Substitutions in a nanobody against isoquinoline 1-oxidoreductase

The target was the alpha subunit of isoquinoline 1-oxidoreductase from Caulobacter vibrioides.

Target sequence: MAFNLTVNGESRIADVDGDTPLLWVLRDTLGLVGTKYGCGAALCGACTVHLDGVPVRACVTPISGVGEQKVTTIEGVGKTTVGAKVQAAWKAVDTPQCGYCQAGQIMSATALLATTPKPTDEEIDAAMNGNLCRCATYIRIKKAIKVAAGLEKA

Starting nanobody, numbered sequentially like the target: QVQLQESGGGLVQPGGSLRLSCSASGSDFLAGRMGWYRQALGKQRELVANIDGYGDAEYIDSVKGRFTISRDNAKNMVYLQMNSLKPEDTAVYFCNARFIMRDGRYRSEEYWGQGTQVTVSS

In silico complex, binder last:
Amino acid sequence: MAFNLTVNGESRIADVDGDTPLLWVLRDTLGLVGTKYGCGAALCGACTVHLDGVPVRACVTPISGVGEQKVTTIEGVGKTTVGAKVQAAWKAVDTPQCGYCQAGQIMSATALLATTPKPTDEEIDAAMNGNLCRCATYIRIKKAIKVAAGLEKA
Amino acid sequence: QVQLQESGGGLVQPGGSLRLSCSASGSDFLAGRMGWYRQALGKQRELVANIDGYGDAEYIDSVKGRFTISRDNAKNMVYLQMNSLKPEDTAVYFCNARFIMRDGRYRSEEYWGQGTQVTVSS
């Protein structure tokens, strides 16, 4: 079945079965490999993308459920004002670049700051507790979020 | 269970203003795209405006410059400020939203309010 998607502002077509996870459509069908496979069960956050600005786990989101919603991945999040601030803060804080968890962390942080521009420590912790990092660098990630929000300097 | 409740409709003269509000209540969901649709008598329901989780708004051409959609994510509210109202704006206005579970498990369904009547007549 052919599904029409808007991904990072561009129209795309995916001819797949409707229960195909969005993660596999992004990686295998569309070649957008910045979104990572982690646990496959929405527990680790590595597969986080946005549907209309809301963070979702692409590994458990069927393509048939996306509809006309706009998909934003790590490849396109920098086009948003908030996403650009988050990416700049990641660089300024020199957040570890081990790579695997970075996309999910950035996507979750961007979604938080889009809805909560000046988050408390508790709000940051709640938004990020579903994103595991094998590098164990959460202190720097949390600082990067505060820098992006203008609450701290790098 | 999500419920949407509109308010702010009524009778107004041409050139007048109304502000529609929609309150979303329910359990542990995140509001995604929210918007307003309208249905005039004998016509199909049409999009008026929507606003995404980033706060980016889209409008149909006939209301651009006159209507403003906004949202308050802390209160789960969406608003439609309608200025310079015309008789052709007469319709039942419906709030529409999609919600996603806070655990990131996608379970998007469209939810609709019951509608609020807006009548623009001299």

All structures and binding effects are computed rather than measured, and they may be mistaken.

1. With E to Y at position 58 (CDR2) and E to R at position 110 (CDR3), the binder was predicted to associate about as readily as the parent sequence, the best design so far. Y58 gave up the salt bridge from E58 to target K70, while R110 formed one with target E68 where E110 had no stable contact. The loss and gain may have cancelled. Neither substitution was kept.

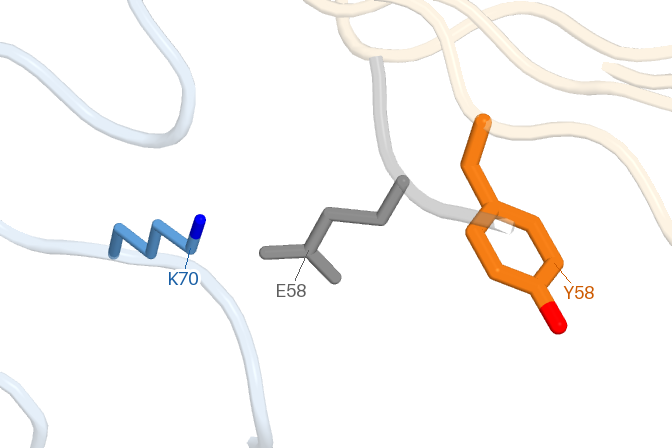
E to Y at position 58 near target K70, with the old side chain gray, the new one orange and target residues blue. These views use one predicted model apiece and draw its polar contacts as dashes; the description keeps to bonds found in a majority of the models.

2. For the binder carrying R to Y at position 33 (CDR1) and R to K at position 98 (CDR3), predicted association was disfavored relative to the parent sequence. R33 had formed a salt bridge with target D52, and R98 had rested against target Q69. The variant could not be placed reliably and was dropped. Tyrosine lacks the charge for that bridge, a plausible cause, although K98 may have contributed.

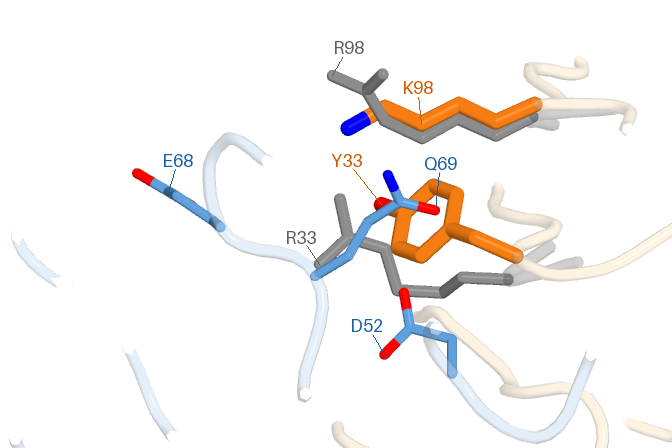
R to Y at position 33 and R to K at position 98, with target D52, E68 and Q69.

3. The variant with Y to D at position 54 (CDR2) and R to L at position 105 (CDR3) was predicted to bind far worse. Y54 had hydrogen-bonded to target H50 and packed against H50, G53 and T80; R105 had touched target A42 and hydrogen-bonded to the A41 backbone. No dependable model emerged, and both substitutions were discarded. A short, charged aspartate would probably replace the ring's packing poorly.

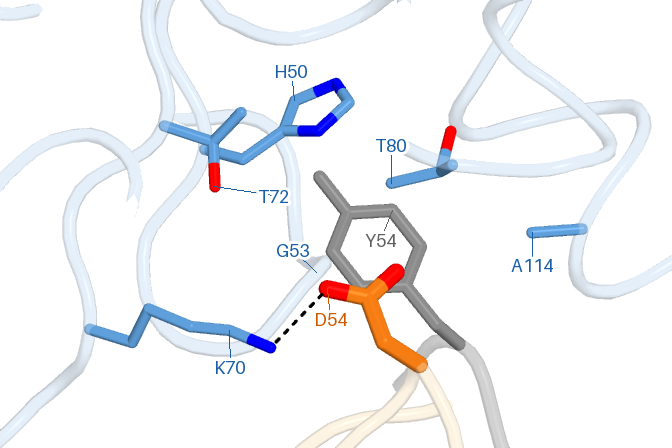
Y to D at position 54, with target H50, G53 and T80.

4. With R to A at position 33 and, in CDR2, D to S at position 52 and G to T at position 53, the modelled complex was much weaker. All the original residues had met target D52: R33 by a salt bridge, binder D52 by packing and binder G53 by a backbone hydrogen bond. The rejected variant's placement was uncertain, so the loss could not be assigned to any one substitution.

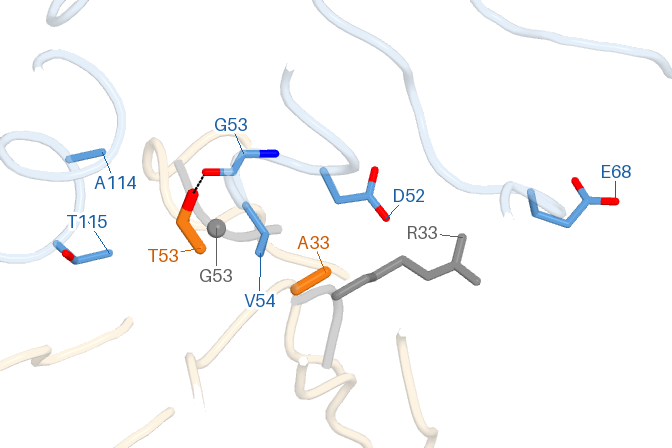
R to A at position 33 and G to T at position 53, with target D52, G53 and V54.

5. R to P at position 33 with S to L at position 108 (CDR3) was predicted to give far looser binding. Proline removed the charge facing target D52 and may also have strained CDR1, while leucine added bulk where S108 had only grazed target G65 and Q69. Without a trustworthy model, these explanations remained tentative. The parent sequence was retained.

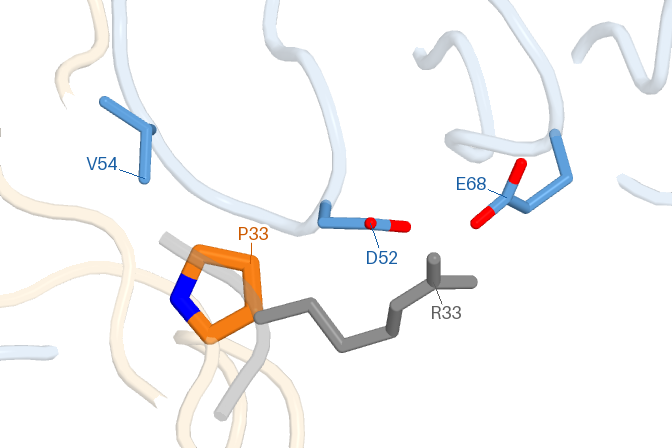
R to P at position 33, with target D52, V54 and E68.

6. With L to H at position 30 (CDR1) and R to K at position 33, predicted binding was essentially untouched. Binder H30 still packed against target V54 but lost the contact L30 had made with P55. K33 preserved both the packing and the salt bridge with target D52, suggesting that either positive side chain could serve. The variant was not adopted.

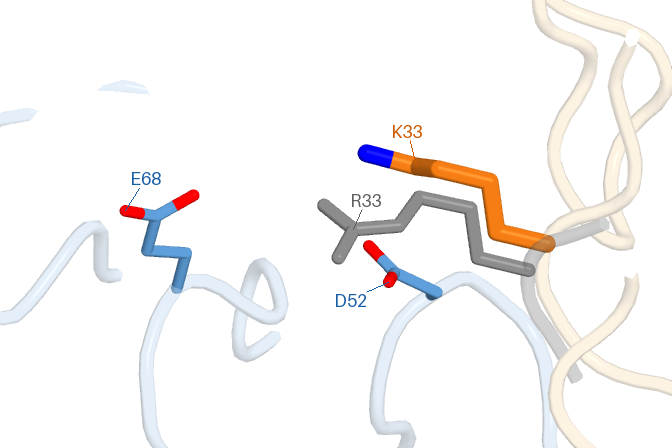
R to K at position 33, with target D52 and E68.

7. The variant with R to M at position 33 and Y to T at position 54 was predicted to associate much less readily than the parent sequence. Methionine offered length without a charge for target D52, and threonine was probably too short to cover target H50, G53 and T80 as tyrosine had. No convincing arrangement was found, and the pair was set aside.

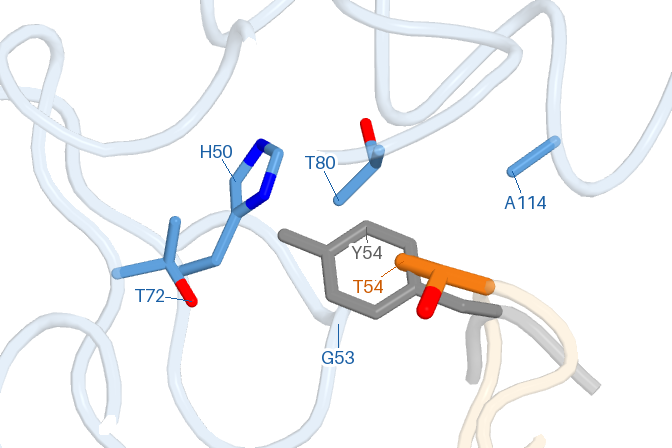
Y to T at position 54, with target H50, G53 and T80.

8. For the binder carrying G to F at position 53, Y to L at position 54 and R to Q at position 102 (CDR3), predicted association was favored over the parent sequence. F53 kept the backbone hydrogen bond to target D52 and added packing against target G53, V54 and the helical A111 and A114. L54 lost the hydrogen bond to target H50 but kept tyrosine's packing and reached T110. Q102 brushed target V54 and P55, where R102 had no stable contact, and binder Y106 replaced I100 against target V56. Burial of more nonpolar surface probably helped, though no substitution was isolated. This variant became the parent sequence.

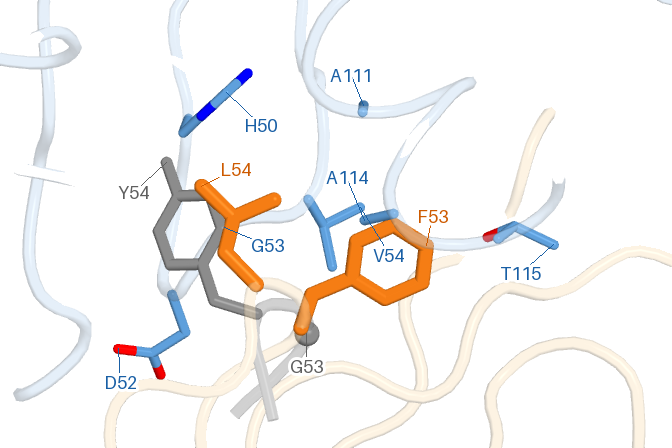
G to F at position 53 and Y to L at position 54, with target H50, D52, G53, V54, A111 and A114.

9. The variant with G to V at position 32 (CDR1), L to Y at position 54 and G to S at position 104 (CDR3) was predicted to bind far worse. It had no reliable placement and was discarded. Binder G32 and G104 had lightly touched target V54 and V60, respectively, so added side chains may have crowded the interface or restricted the loops. Tyrosine had fitted at position 54 before, but not beside F53.

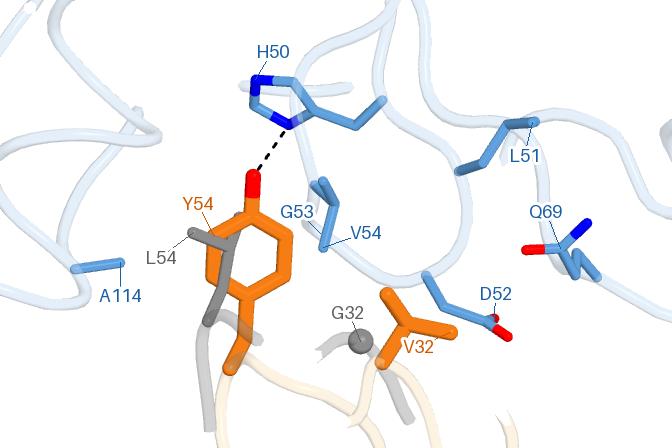
L to Y at position 54 and G to V at position 32, with target H50, G53, V54 and Q69.

10. With L to Y at position 30 and M to F at position 101 (CDR3), the modelled complex was tighter than that of the parent sequence. L30 had by then packed only against target V54, whereas Y30 also covered P55, a nonpolar surface suited to an aromatic ring. Neither M101 nor F101 made a stable target contact, so any contribution there was unexplained. Both substitutions were carried forward.

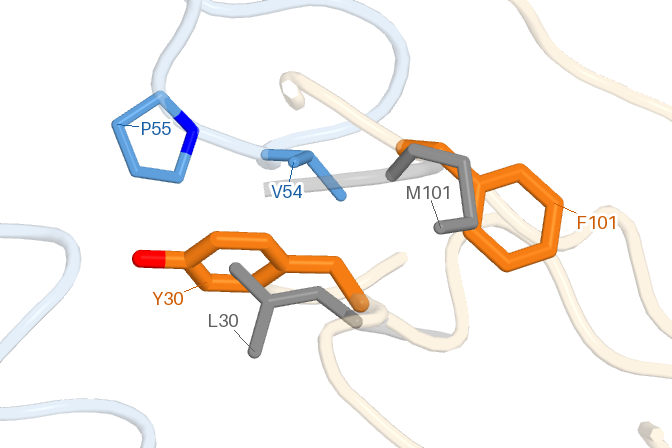
L to Y at position 30 and M to F at position 101, with target V54 and P55.

11. F to T at position 53 with L to Y at position 54 was predicted to give much looser binding. T53 added hydrogen bonds to the backbone of target D52 and G53 but lost the packing against V54, A111 and A114. Y54 regained the hydrogen bond to target H50 and lost T110. Polar contacts apparently could not compensate for leaving the helix, and the variant was rejected.

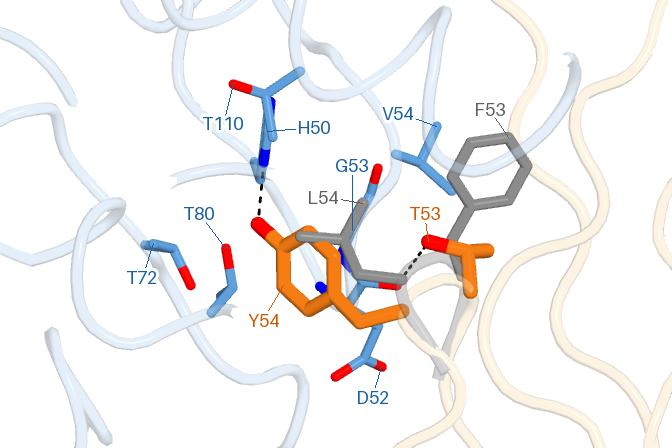
F to T at position 53 and L to Y at position 54, with target H50, D52, G53, V54 and T110.

12. With L to P at position 54 and Y to V at position 106 (CDR3), predicted binding was severely compromised. P54 touched only target G53, losing T80 and T110. V106 kept target V56 and T61 but traded L51 and G65 for packing and a backbone hydrogen bond with V60. Binder S108 took over the hydrogen bond to target Q69. Since position 106 gained as well as lost contacts, proline seemed the likelier cause. Neither substitution was kept.

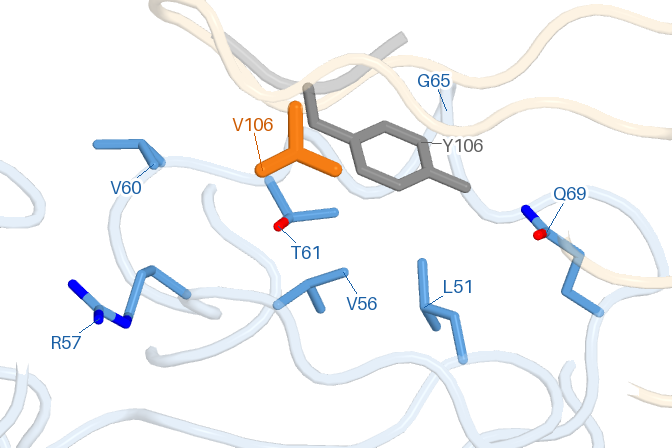
Y to V at position 106, with target L51, V56, V60, T61, G65 and Q69.

13. The variant with R to K at position 33 and F to A at position 53 was predicted to associate far less readily and was dropped. K33 maintained the salt bridge with target D52. A53 kept its backbone hydrogen bond but no longer reached target V54, A111 or A114; binder L54 also lost target T110, and Y106 lost G65. Because lysine had been tolerated in variant 6, the missing ring was the more probable cause.

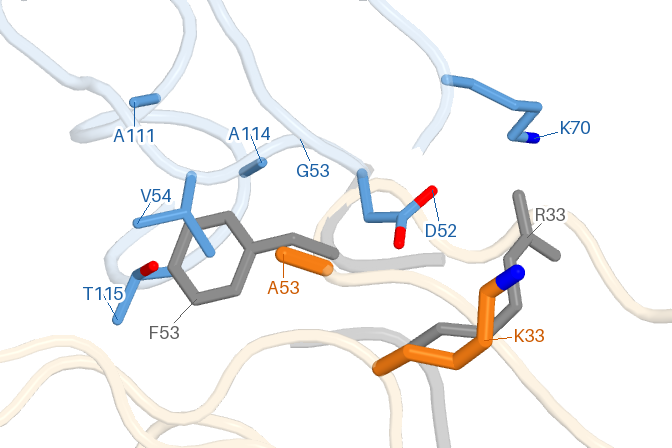
F to A at position 53 and R to K at position 33, with target D52, V54, K70, A111 and A114.

14. For the binder carrying F to G at position 53 and I to L at position 100 (CDR3), predicted association was strongly disfavored. L100 packed against target V54 as isoleucine had, and binder L54 regained target H50. Glycine, however, retained only the backbone hydrogen bond to target D52, again pointing to the value of the ring's packing. The parent sequence stood.

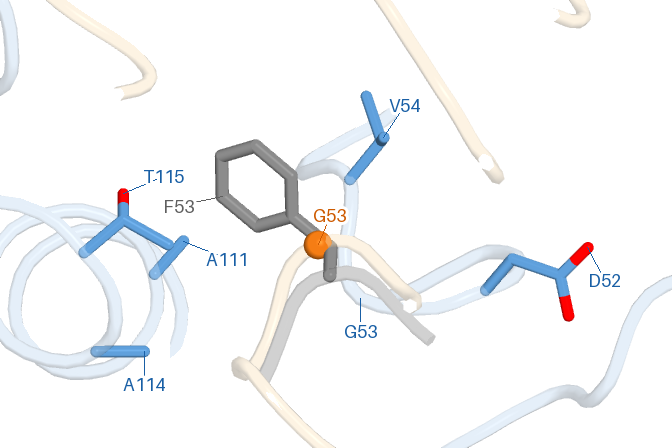
F to G at position 53, with target D52, G53, V54, A111 and A114.

15. The variant with D to E at position 52 and L to Y at position 54 was predicted to bind far worse. Binder D52 had lain against target D52, so a longer acid may have increased repulsion. Tyrosine may also have disturbed the fit that leucine had with target G53, T80 and T110. The model was too uncertain to distinguish these possibilities, and both substitutions were abandoned.

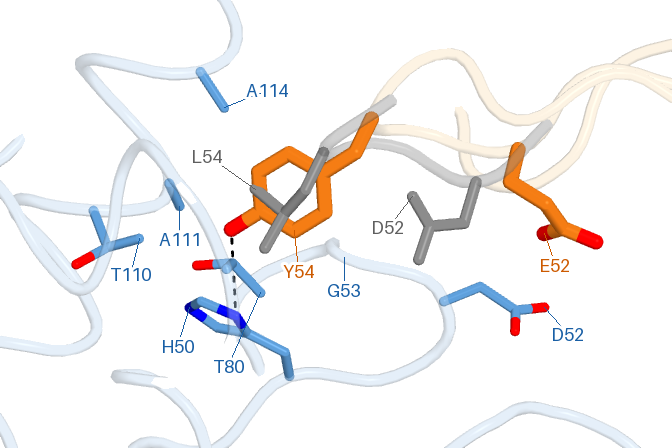
D to E at position 52 and L to Y at position 54, with target H50, D52, G53, T80 and T110.

16. With R to L at position 105 and Y to V at position 106, the modelled complex was tighter. R105 no longer had a stable contact in the parent sequence, whereas L105 packed against target V60. V106 again packed against target V56, V60 and T61 and made the backbone hydrogen bond to V60, while S108 bonded to target Q69. Aliphatic side chains appeared to suit this valine-rich patch. The pair was carried forward, suggesting that the accompanying substitutions at position 54 had driven the losses in variants 3 and 12.

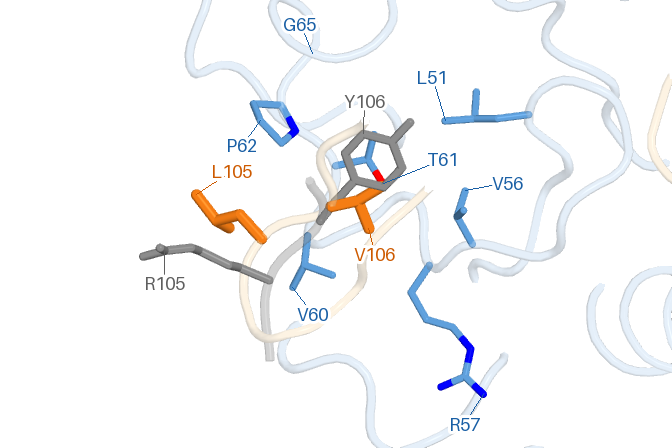
R to L at position 105 and Y to V at position 106, with target V56, V60 and T61.

17. G to D at position 32 with F to Y at position 53 was predicted to give far looser binding. D32 hydrogen-bonded to target Q69 but brought a negative charge close to target D52, and the R33 salt bridge disappeared. Y53 touched target T115 but lost A111, A114 and the backbone hydrogen bond to D52. Either repulsion or the added hydroxyl could have displaced the loops. The variant was not retained.

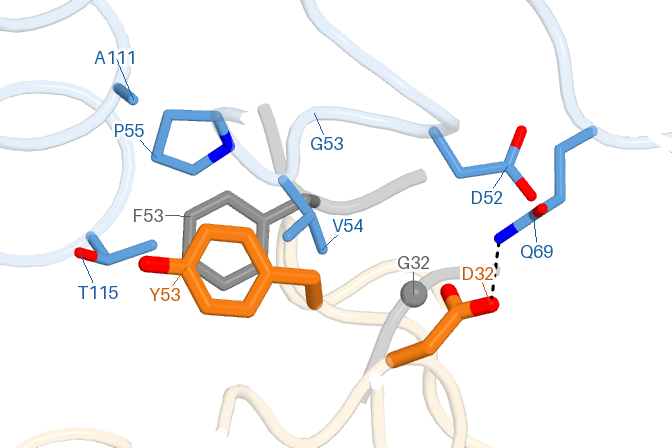
G to D at position 32 and F to Y at position 53, with target D52, Q69, A111 and T115.

Variant 16 was the best overall, combining Y30, F53, L54, F101, Q102, L105 and V106. It was predicted to bind far better than the starting nanobody, with moderate confidence in the modelled interface.

Final sequence: QVQLQESGGGLVQPGGSLRLSCSASGSDFYAGRMGWYRQALGKQRELVANIDFLGDAEYIDSVKGRFTISRDNAKNMVYLQMNSLKPEDTAVYFCNARFIFQDGLVRSEEYWGQGTQVTVSS

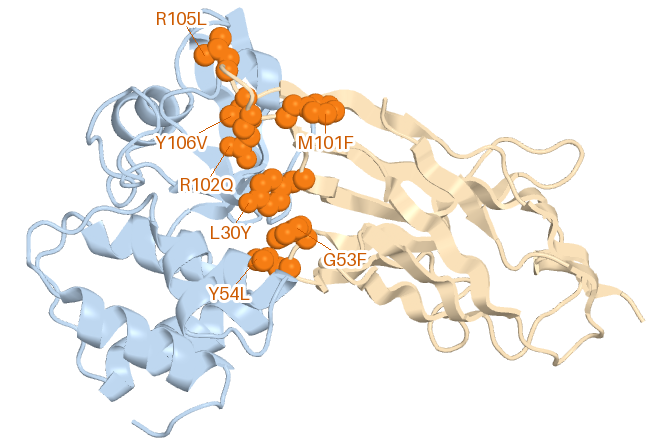
The final complex, with the target pale blue, the binder pale orange and side chains differing from the start as orange spheres.

For this target, the predictions favored nonpolar packing around a polar anchor at target D52. That anchor took a backbone hydrogen bond from binder position 53 and a salt bridge from arginine or lysine at position 33. Phenylalanine was preferred at position 53, spanning target V54, A111 and A114, with leucine at position 54 against H50, T80 and T110. Tyrosine at position 30 suited target V54 and P55, and leucine and valine at positions 105 and 106 suited the patch around V60.

The predictions argued against an uncharged residue at position 33, a small one at 53, and aspartate, threonine or proline at 54. They also disfavored replacing glycine 32, lengthening binder D52, or placing tyrosine at 53 or 54 in the improved designs. Each of these cautions came from combined substitutions and is therefore an inference.